Mutants of a minibinder designed against Idiomarinaceae prephenate dehydrogenase

The starting design was a 63-residue, three-helix minibinder modelled against a largely helical surface of prephenate dehydrogenase from Idiomarinaceae. All structures and effects on binding described here were computed by structure prediction, and none was measured in the laboratory.

Target sequence: MSDNLETVENKLQEHLQQLYRQVIDADQYLDDLRQQGKAKFQGIFAEQTVFESTGNRFQPYLNEIAANFEKWQHDKEDEQQLQLLVQQLQLMTETLARLKVIRQAG

Starting binder sequence: NNGKESKTRLKMLIKLGAILGADVEQFIEIVKDNADDEEIKEELIELARRTFKEFEEYRKRNA

A model of the two together, with the target as the first chain:
């Protein structure tokens, strides 16, 4: 168990670095849309309760995930914190994937 | 014993492993070693295979 948790922790750190790159690319795309007058509020995470952040960019939401990861690192037995972290990661991953589909269709 | 709590924790670990692109076979072994009930074990193994496949597709799309 403890070796598996250390491995998961390391993989999560690597995953956050990958998300950082994806978020920069996604936010650039959203900025481009705003310059074309095509998007006012992106609706990125409409009707969700897993993030306290709000906005029309992904970066604040990634910052919130990173902060919650640090909290989990200090108390890995906190199942509620882990559940929140997993929910945030899932929503971020799904939303980035939907954005990729939209970008390719258009 | 700890079946219900173990089931909930195992589900969360399965989801996290899937998101992170871990090896599904390693997580199936964790389920076999930690689930006491054959019905729960079978349910969690099916969940793991479905969940890991779903997020593999997301990762390919996001890559």
């Amino acid at each position: 168990m403890s070796d598996n948790l250390e491995t998961v922790e390391n993989k999560l750190q690597e995953h956050l670095q990958q998300l950082y790159r994806q978020v920069i690319d996604a936010d650039q795309y959203l900025d481009d849309l705003r310059q074309q007058g095509k998007a006012k509020f992106q609706g990125i995470f409409a009707e969700q309760t897993v993030f306290e952040s709000t906005g029309n960019r992904f970066q604040p939401y990634l910052n919130e995930i990173a902060a919650n990861f640090e909290k989990w690192q200090h108390d890995k037995e906190d199942e509620q914190q882990l559940q929140l972290l997993v929910q945030q990661l899932q929503l971020m991953t799904e939303t980035l994937a939907r954005l990729k589909v939209i970008r390719q269709a258009g | 014993n700890n079946g219900k709590e173990s089931k909930t924790r195992l589900k969360m670990l399965i989801k996290l492993g899937a998101i992170l692109g871990a090896d599904v076979e390693q997580f199936i072994e964790i389920v076999k070693d930690n689930a006491d009930d054959e019905e729960i074990k079978e349910e969690l193994i099916e969940l793991a295979r479905r969940t890991f496949k779903e997020f593999e597709e997301y990762r390919k799309r996001n890559a």

The binder's first helix laid Met12, Leu16, Ile19 and Leu20 along a mostly nonpolar strip that included target Val8, Leu12, Leu82, Val86 and Leu89, while binder Lys15 hydrogen-bonded to target Gln90. From the third helix, Phe55, Tyr58, Arg61 and Asn62 met the stretch of target between Gln90 and Val101. Every mutation was made in the binder, and each mutant was built from and compared with the baseline, the best design up to that point.

The Ile19 to Tyr mutant was predicted to bind much more weakly than the starting design. Isoleucine had fitted against target His15, Leu89 and Gln90, whereas the tyrosine mutant could not be placed reliably. The site probably lacks room for a long, rigid ring ending in a hydroxyl. Ile19 was kept.

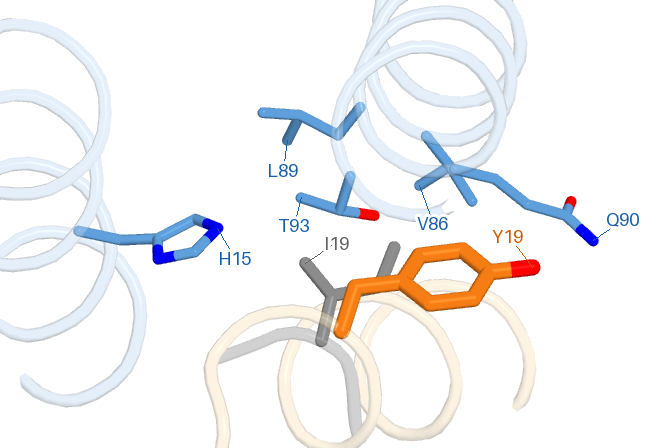
Ile19 to Tyr, with the old side chain in gray, the new one in orange, and target His15, Val86, Leu89, Gln90 and Thr93 in blue. Throughout, dashed lines are the polar contacts of just the one model drawn; the discussion ignores those that don't recur across predictions.

Computed binding went down with Met12 to Gln. The methionine had rested against target Glu79, Leu82 and Gln83, and no dependable complex emerged with glutamine. The two side chains are similar in length, which suggests that the cost lay in bringing a polar amide up to target Leu82. The baseline was unchanged.

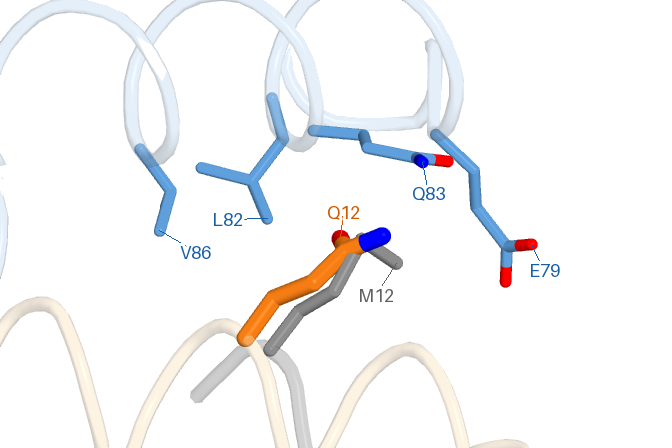
Met12 to Gln beside target Glu79, Leu82, Gln83 and Val86.

Leu20 to Asp was computed to be unfavorable and was not retained. Leucine had contacted target Lys11, Leu12 and His15, and the mutant's position on the target was uncertain. Although aspartate might in principle pair with the lysine, it is short and costly to strip of water, so this patch seems better served by nonpolar contact.

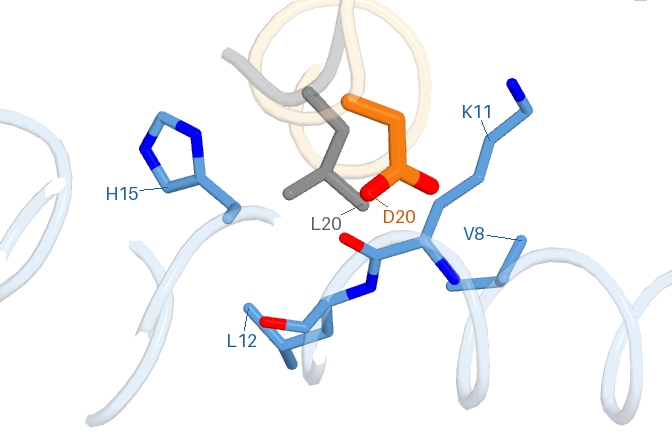
Leu20 to Asp, overlaid on the baseline pose, with target Val8, Lys11, Leu12 and His15.

Arg61 to Lys left predicted binding about the same. Lysine lay against target Ala97 and Val101 just as arginine had, presumably because both offer a run of methylene groups to these nonpolar residues. Elsewhere, binder Arg9 gained a hydrogen bond to the backbone of target Lys76, without evident benefit. Arg61 stayed in the baseline.

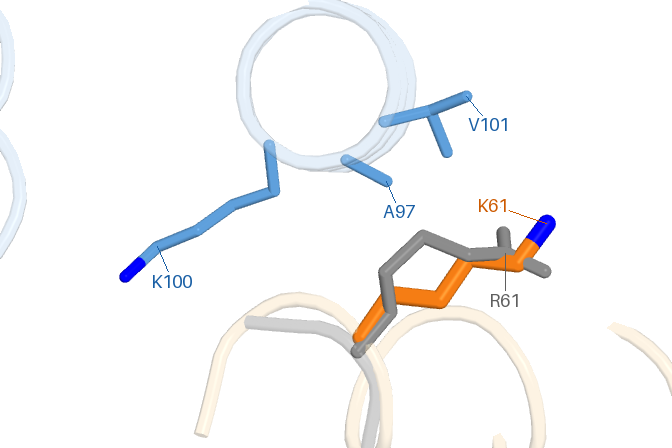
Arg61 to Lys near target Ala97, Lys100 and Val101.

With Tyr58 to Arg, computed binding fell sharply. The tyrosine had covered target Thr93, Glu94 and Ala97, and the prediction did not settle on a placement for the mutant. A flexible, charged chain was apparently a poor substitute for the broad ring, even with a glutamate nearby. The mutation was discarded.

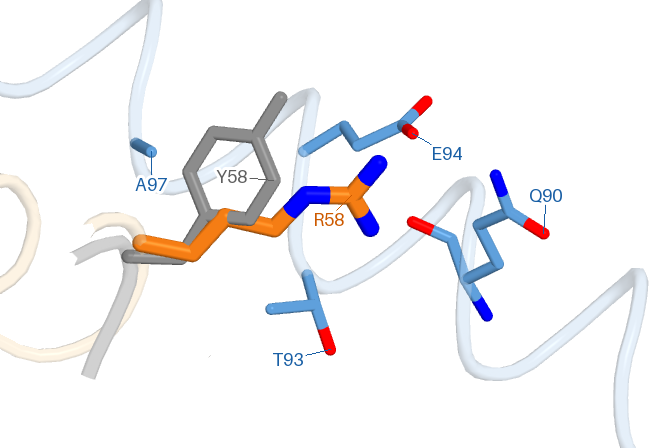
Tyr58 to Arg, superimposed on the baseline pose, with target Gln90, Thr93, Glu94 and Ala97.

A mutant combining Phe55 to Val with Tyr58 to Arg was predicted to bind far more weakly and was set aside. It removed both third-helix rings that had faced target Gln90, Thr93, Glu94 and Ala97, and gave no trustworthy arrangement of the two chains. Because the arginine alone had already caused a large drop, the effect of valine could not be separated.

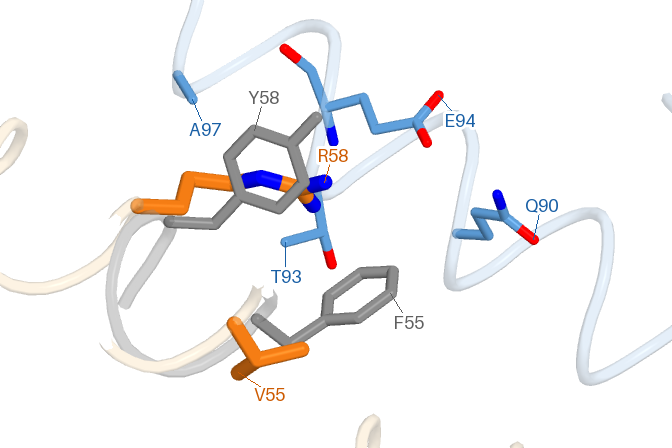
Phe55 to Val and Tyr58 to Arg, overlaid on the baseline pose, with target Gln90, Thr93, Glu94 and Ala97.

The Phe55 to Trp mutant was predicted to bind more tightly. Tryptophan met the same target residues, Gln90 and Thr93, and its larger ring may have covered them more fully. Other contacts shifted too: binder Leu13 reached target Leu5 and Leu82, binder Arg9 hydrogen-bonded to the backbone of target Lys76, and binder Glu54 no longer sat near the like charge of target Glu94. These changes may have outweighed the loss of packing between binder Lys15 and target Gln90, and between binder Tyr58 and target Thr93. This mutant became the baseline.

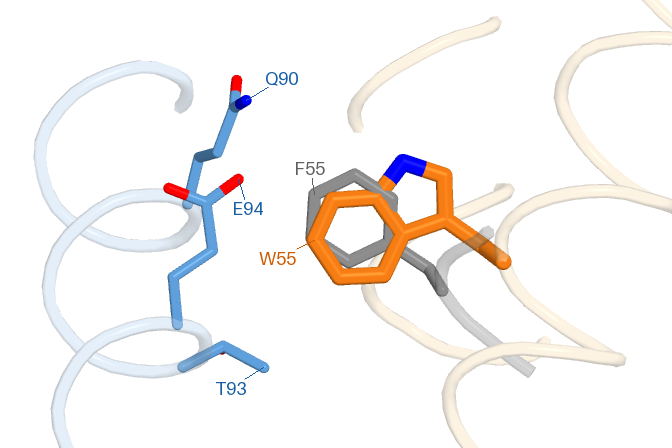
Phe55 to Trp facing target Gln90, Thr93 and Glu94.

Phe27 to Ile, in the second helix, raised computed binding greatly. Phenylalanine had leaned on target Val8, which isoleucine only grazed, and binder Met12 lost its contact with target Glu79. These contacts do not explain the gain. One possibility is that the smaller side chain let the binder's helices settle better against each other or the target. Ile27 was carried forward with Trp55.

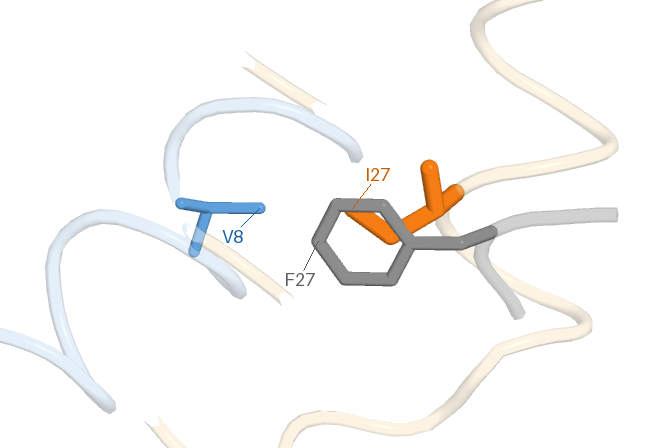
Phe27 to Ile beside target Val8.

Glu29 to Asn made no appreciable difference to predicted binding and was not adopted. This second-helix glutamate had no consistent partner on the target, and asparagine merely brushed target Asn4. The position appeared too peripheral for its charge to matter.

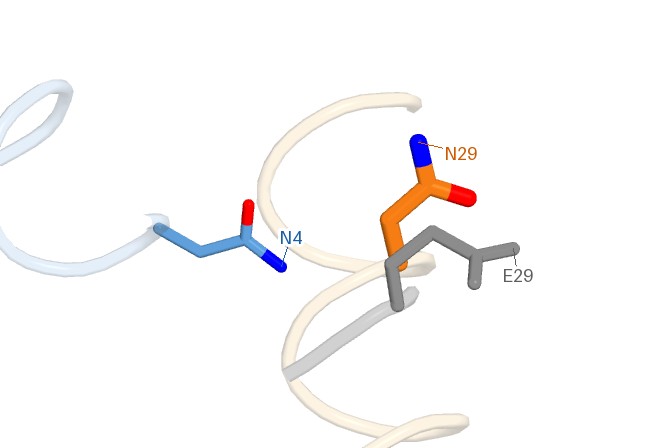
Glu29 to Asn near target Asn4.

Together, Arg9 to Gly and Ile19 to Val were computed to be strongly unfavorable. In the baseline, Arg9 had hydrogen-bonded to the backbone of target Lys76, formed a salt bridge with target Glu77 and lain against target Glu79, while Ile19 had contacted target Gln90. The mutant had no well-defined binding mode. Glycine removes the side chain and can destabilize a helix, and valine has less reach than isoleucine, so either mutation could have contributed. Neither was kept.

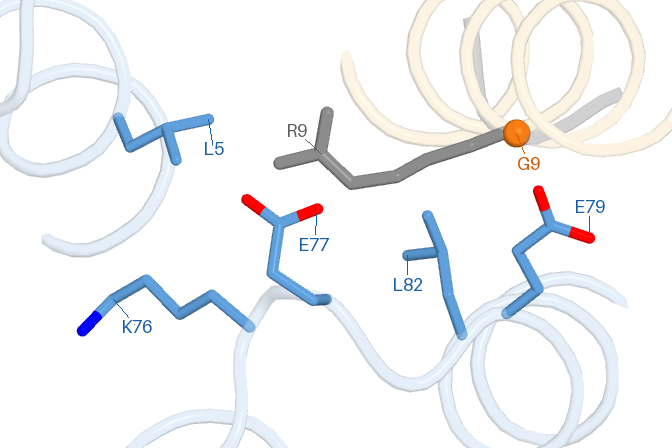
Arg9 to Gly, superimposed on the baseline pose, with target Leu5, Lys76, Glu77, Glu79 and Leu82.

When Thr8 to His was paired with Trp55 to Lys, computed binding dropped steeply. In the first helix, histidine turned threonine's marginal contact with target Glu79 into a fuller one and hydrogen-bonded to target Gln83. Lysine, however, made no lasting contact where tryptophan had met target Gln90, and binder Asn62 came away from target Ala97. Loss of the ring seems the likelier cause, although neither mutation was tested alone. The baseline stood.

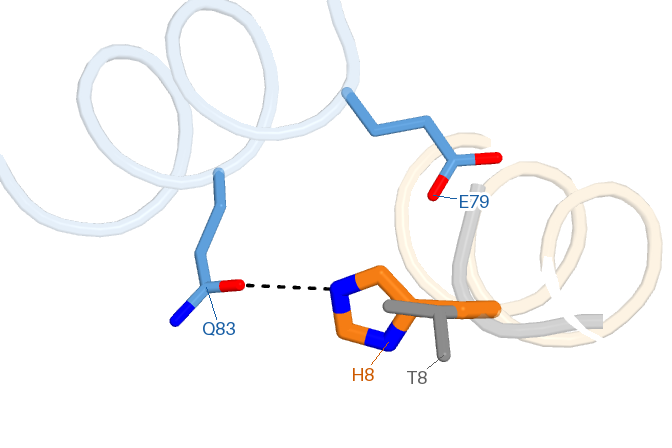
Thr8 to His beside target Glu79 and Gln83.

The Arg9 to Met mutant was predicted to bind about as tightly as the baseline. Methionine gave up the hydrogen bond to target Lys76 and the salt bridge to target Glu77, but lay along target Glu77, Glu79 and Leu82. Contact from a long nonpolar chain apparently made up for the lost polar interactions. Arg9 remained in place.

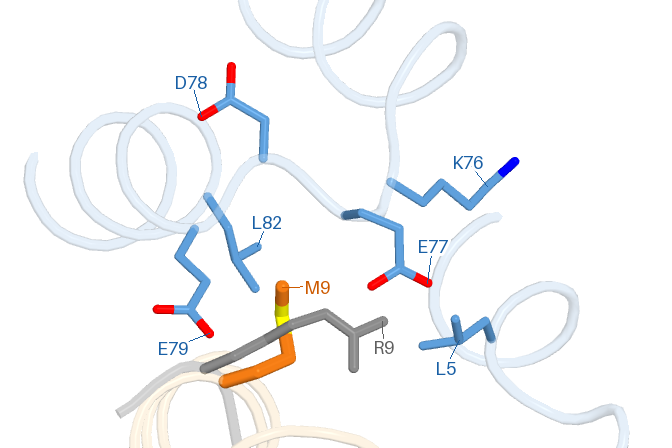
Arg9 to Met among target Leu5, Lys76, Glu77, Asp78, Glu79 and Leu82.

Glu5 to Asn combined with Met12 to Leu was computed to be favorable. Binder residue 5, in the loop before the first helix, only skimmed target Glu79 in either form, and leucine kept methionine's contacts with target Leu82 and Gln83. The unchanged contacts leave the cause open. Leucine is less flexible and may cost less to fix in place, while asparagine removes a negative charge near a target glutamate. Both mutations entered the baseline.

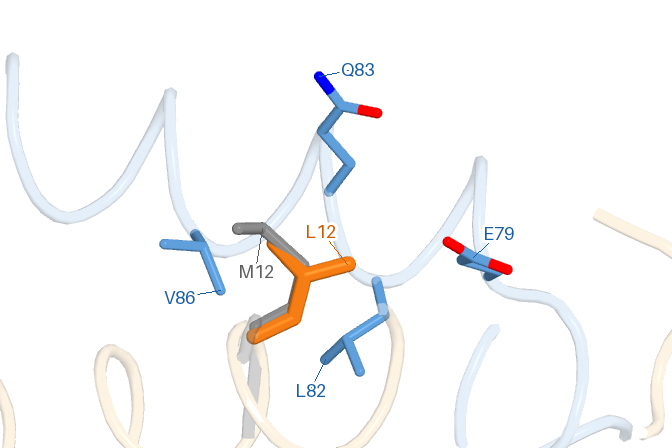
Met12 to Leu facing target Glu79, Leu82, Gln83 and Val86.

With Leu16 to Phe, the binder was predicted to bind more weakly. Leucine had touched target Val8 and Val86. Phenylalanine reached in among target Leu12, Phe69, Trp72, Leu82, Leu85, Val86 and Leu89, and binder Ile19 and Leu20 both gained contact with target Leu89. This more extensive nonpolar contact does not account for the result, though fitting the ring between the target's helices may have introduced strain. Leu16 was retained.

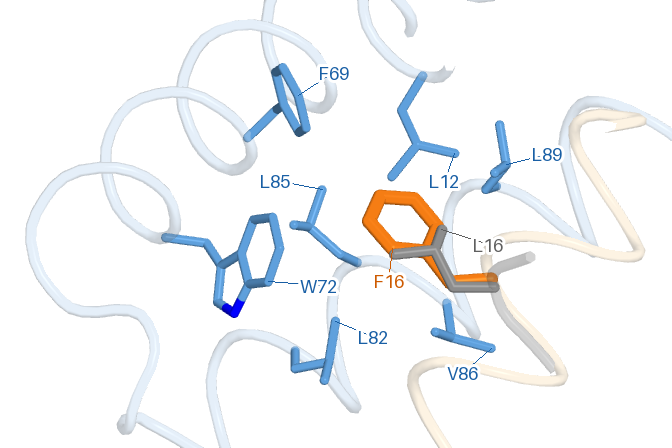
Leu16 to Phe among target Leu12, Phe69, Trp72, Leu82, Leu85, Val86 and Leu89.

Changing binder Leu12 to Arg lowered computed binding. Arginine preserved the contacts with target Leu82 and Gln83, and even added a salt bridge to target Glu79 and a hydrogen bond to target Gln83. As glutamine had suggested earlier, this site seems to disfavor polar groups, and the new bonds may not have repaid the cost of partly burying a charge. The baseline kept its leucine.

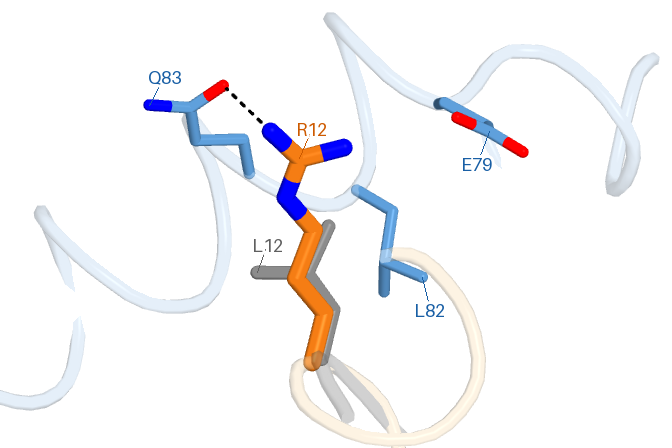
Binder Leu12 to Arg beside target Glu79, Leu82 and Gln83.

Asn34 to Leu was computed to be essentially neutral. Neither side chain at this second-helix position engaged the target consistently, which probably explains the tolerance. New contacts appeared between binder Arg9 and target Glu77 and between binder Ile30 and target Leu5, but brought no clear advantage, and the mutation was not carried forward.

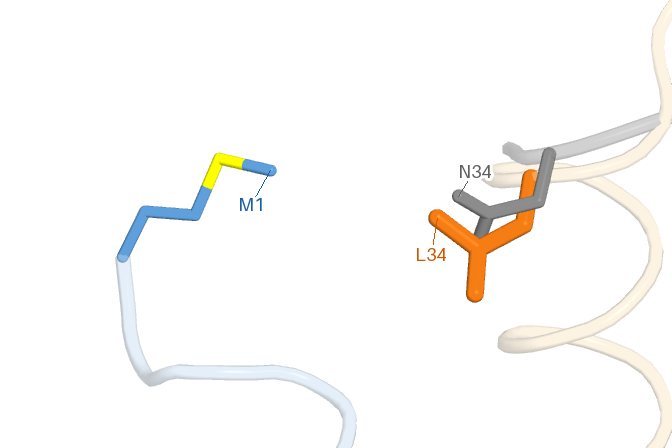
Asn34 to Leu shown with target Met1.

The mutant carrying Arg9 to Met and Leu12 to Ile was predicted to bind much more weakly. Methionine exchanged the hydrogen bond to the backbone of target Lys76 for contact with target Glu79, and isoleucine touched target Glu79 as well as Leu82 and Gln83. Binder Tyr58 gained contacts with target Glu94 and Ala97, while binder Gln26 lost target Thr7. Since Met9 had been neutral on an earlier baseline, suspicion falls on isoleucine, whose branching next to the backbone suits a helix less well, or on the combination. Both mutations were dropped.

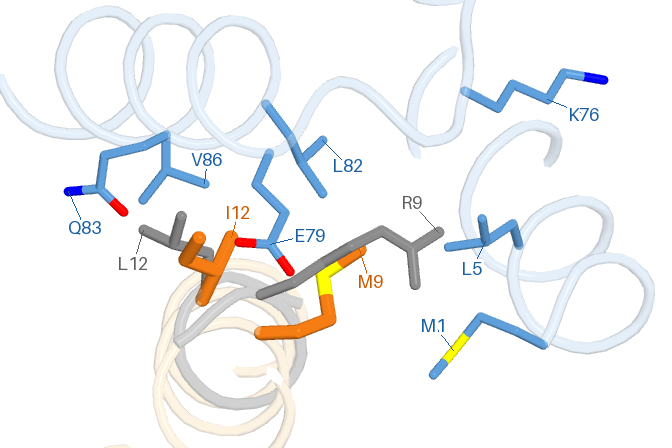
Binder Arg9 to Met and Leu12 to Ile, with target residues including Leu5, Lys76, Glu79, Leu82 and Gln83.

With Asn5 to Phe, computed binding went up. The loop residue traded a glancing contact with target Glu79 for an equally light one with target Leu5. Meanwhile, binder Ser6 gained a hydrogen bond to target Glu79, and binder Arg9 came to rest against target Glu77. The benefit may therefore have come more from repositioning the loop than from the ring's own contact. The mutation was kept.

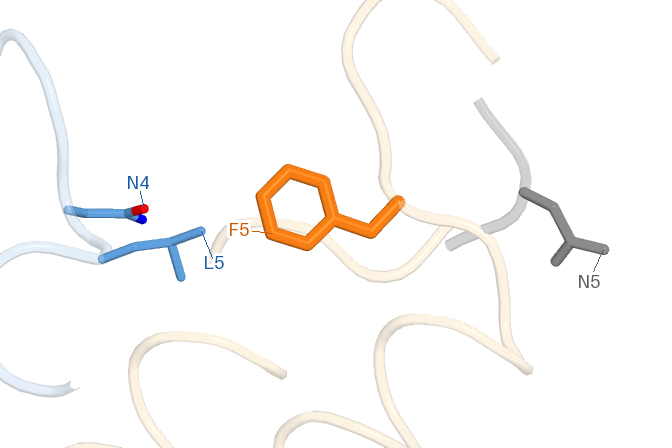
Asn5 to Phe, with the previous binder overlaid on the new pose, near target Asn4 and Leu5.

This last mutant was the best design overall. It differed from the start by Glu5 to Phe, Met12 to Leu, Phe27 to Ile and Phe55 to Trp, and was predicted to bind far more tightly, with a confidently modelled interface.

Final binder sequence: NNGKFSKTRLKLLIKLGAILGADVEQIIEIVKDNADDEEIKEELIELARRTFKEWEEYRKRNA

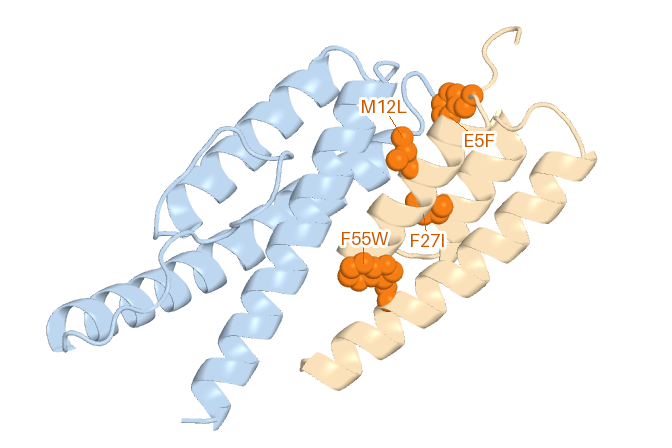
The final complex, with the target in pale blue, the binder in pale orange and the side chains that differ from the start as orange spheres.

For this target, the predictions favored a first helix with medium-sized nonpolar side chains: binder Leu12 against target Leu82 and Gln83, binder Leu16 against target Val8 and Val86, binder Ile19 against target Gln90, and binder Leu20 against target Lys11, Leu12 and His15. Hydrogen bonds from binder Ser6, Arg9 and Lys15 bordered this strip, although methionine could stand in at position 9 when changed alone. In the third helix the predictions favored aromatic rings, with tryptophan at 55 and tyrosine at 58, and accepted either arginine or lysine at 61. At the margins they preferred isoleucine to phenylalanine at 27 and phenylalanine to asparagine at 5, and were indifferent to the changes at 29 and 34. They argued against polar or charged residues at binder positions 12 and 20, bulky rings at 16 and 19, and basic residues in place of the ring at 58 and probably at 55. Extra contacts or salt bridges were not enough on their own to raise predicted binding.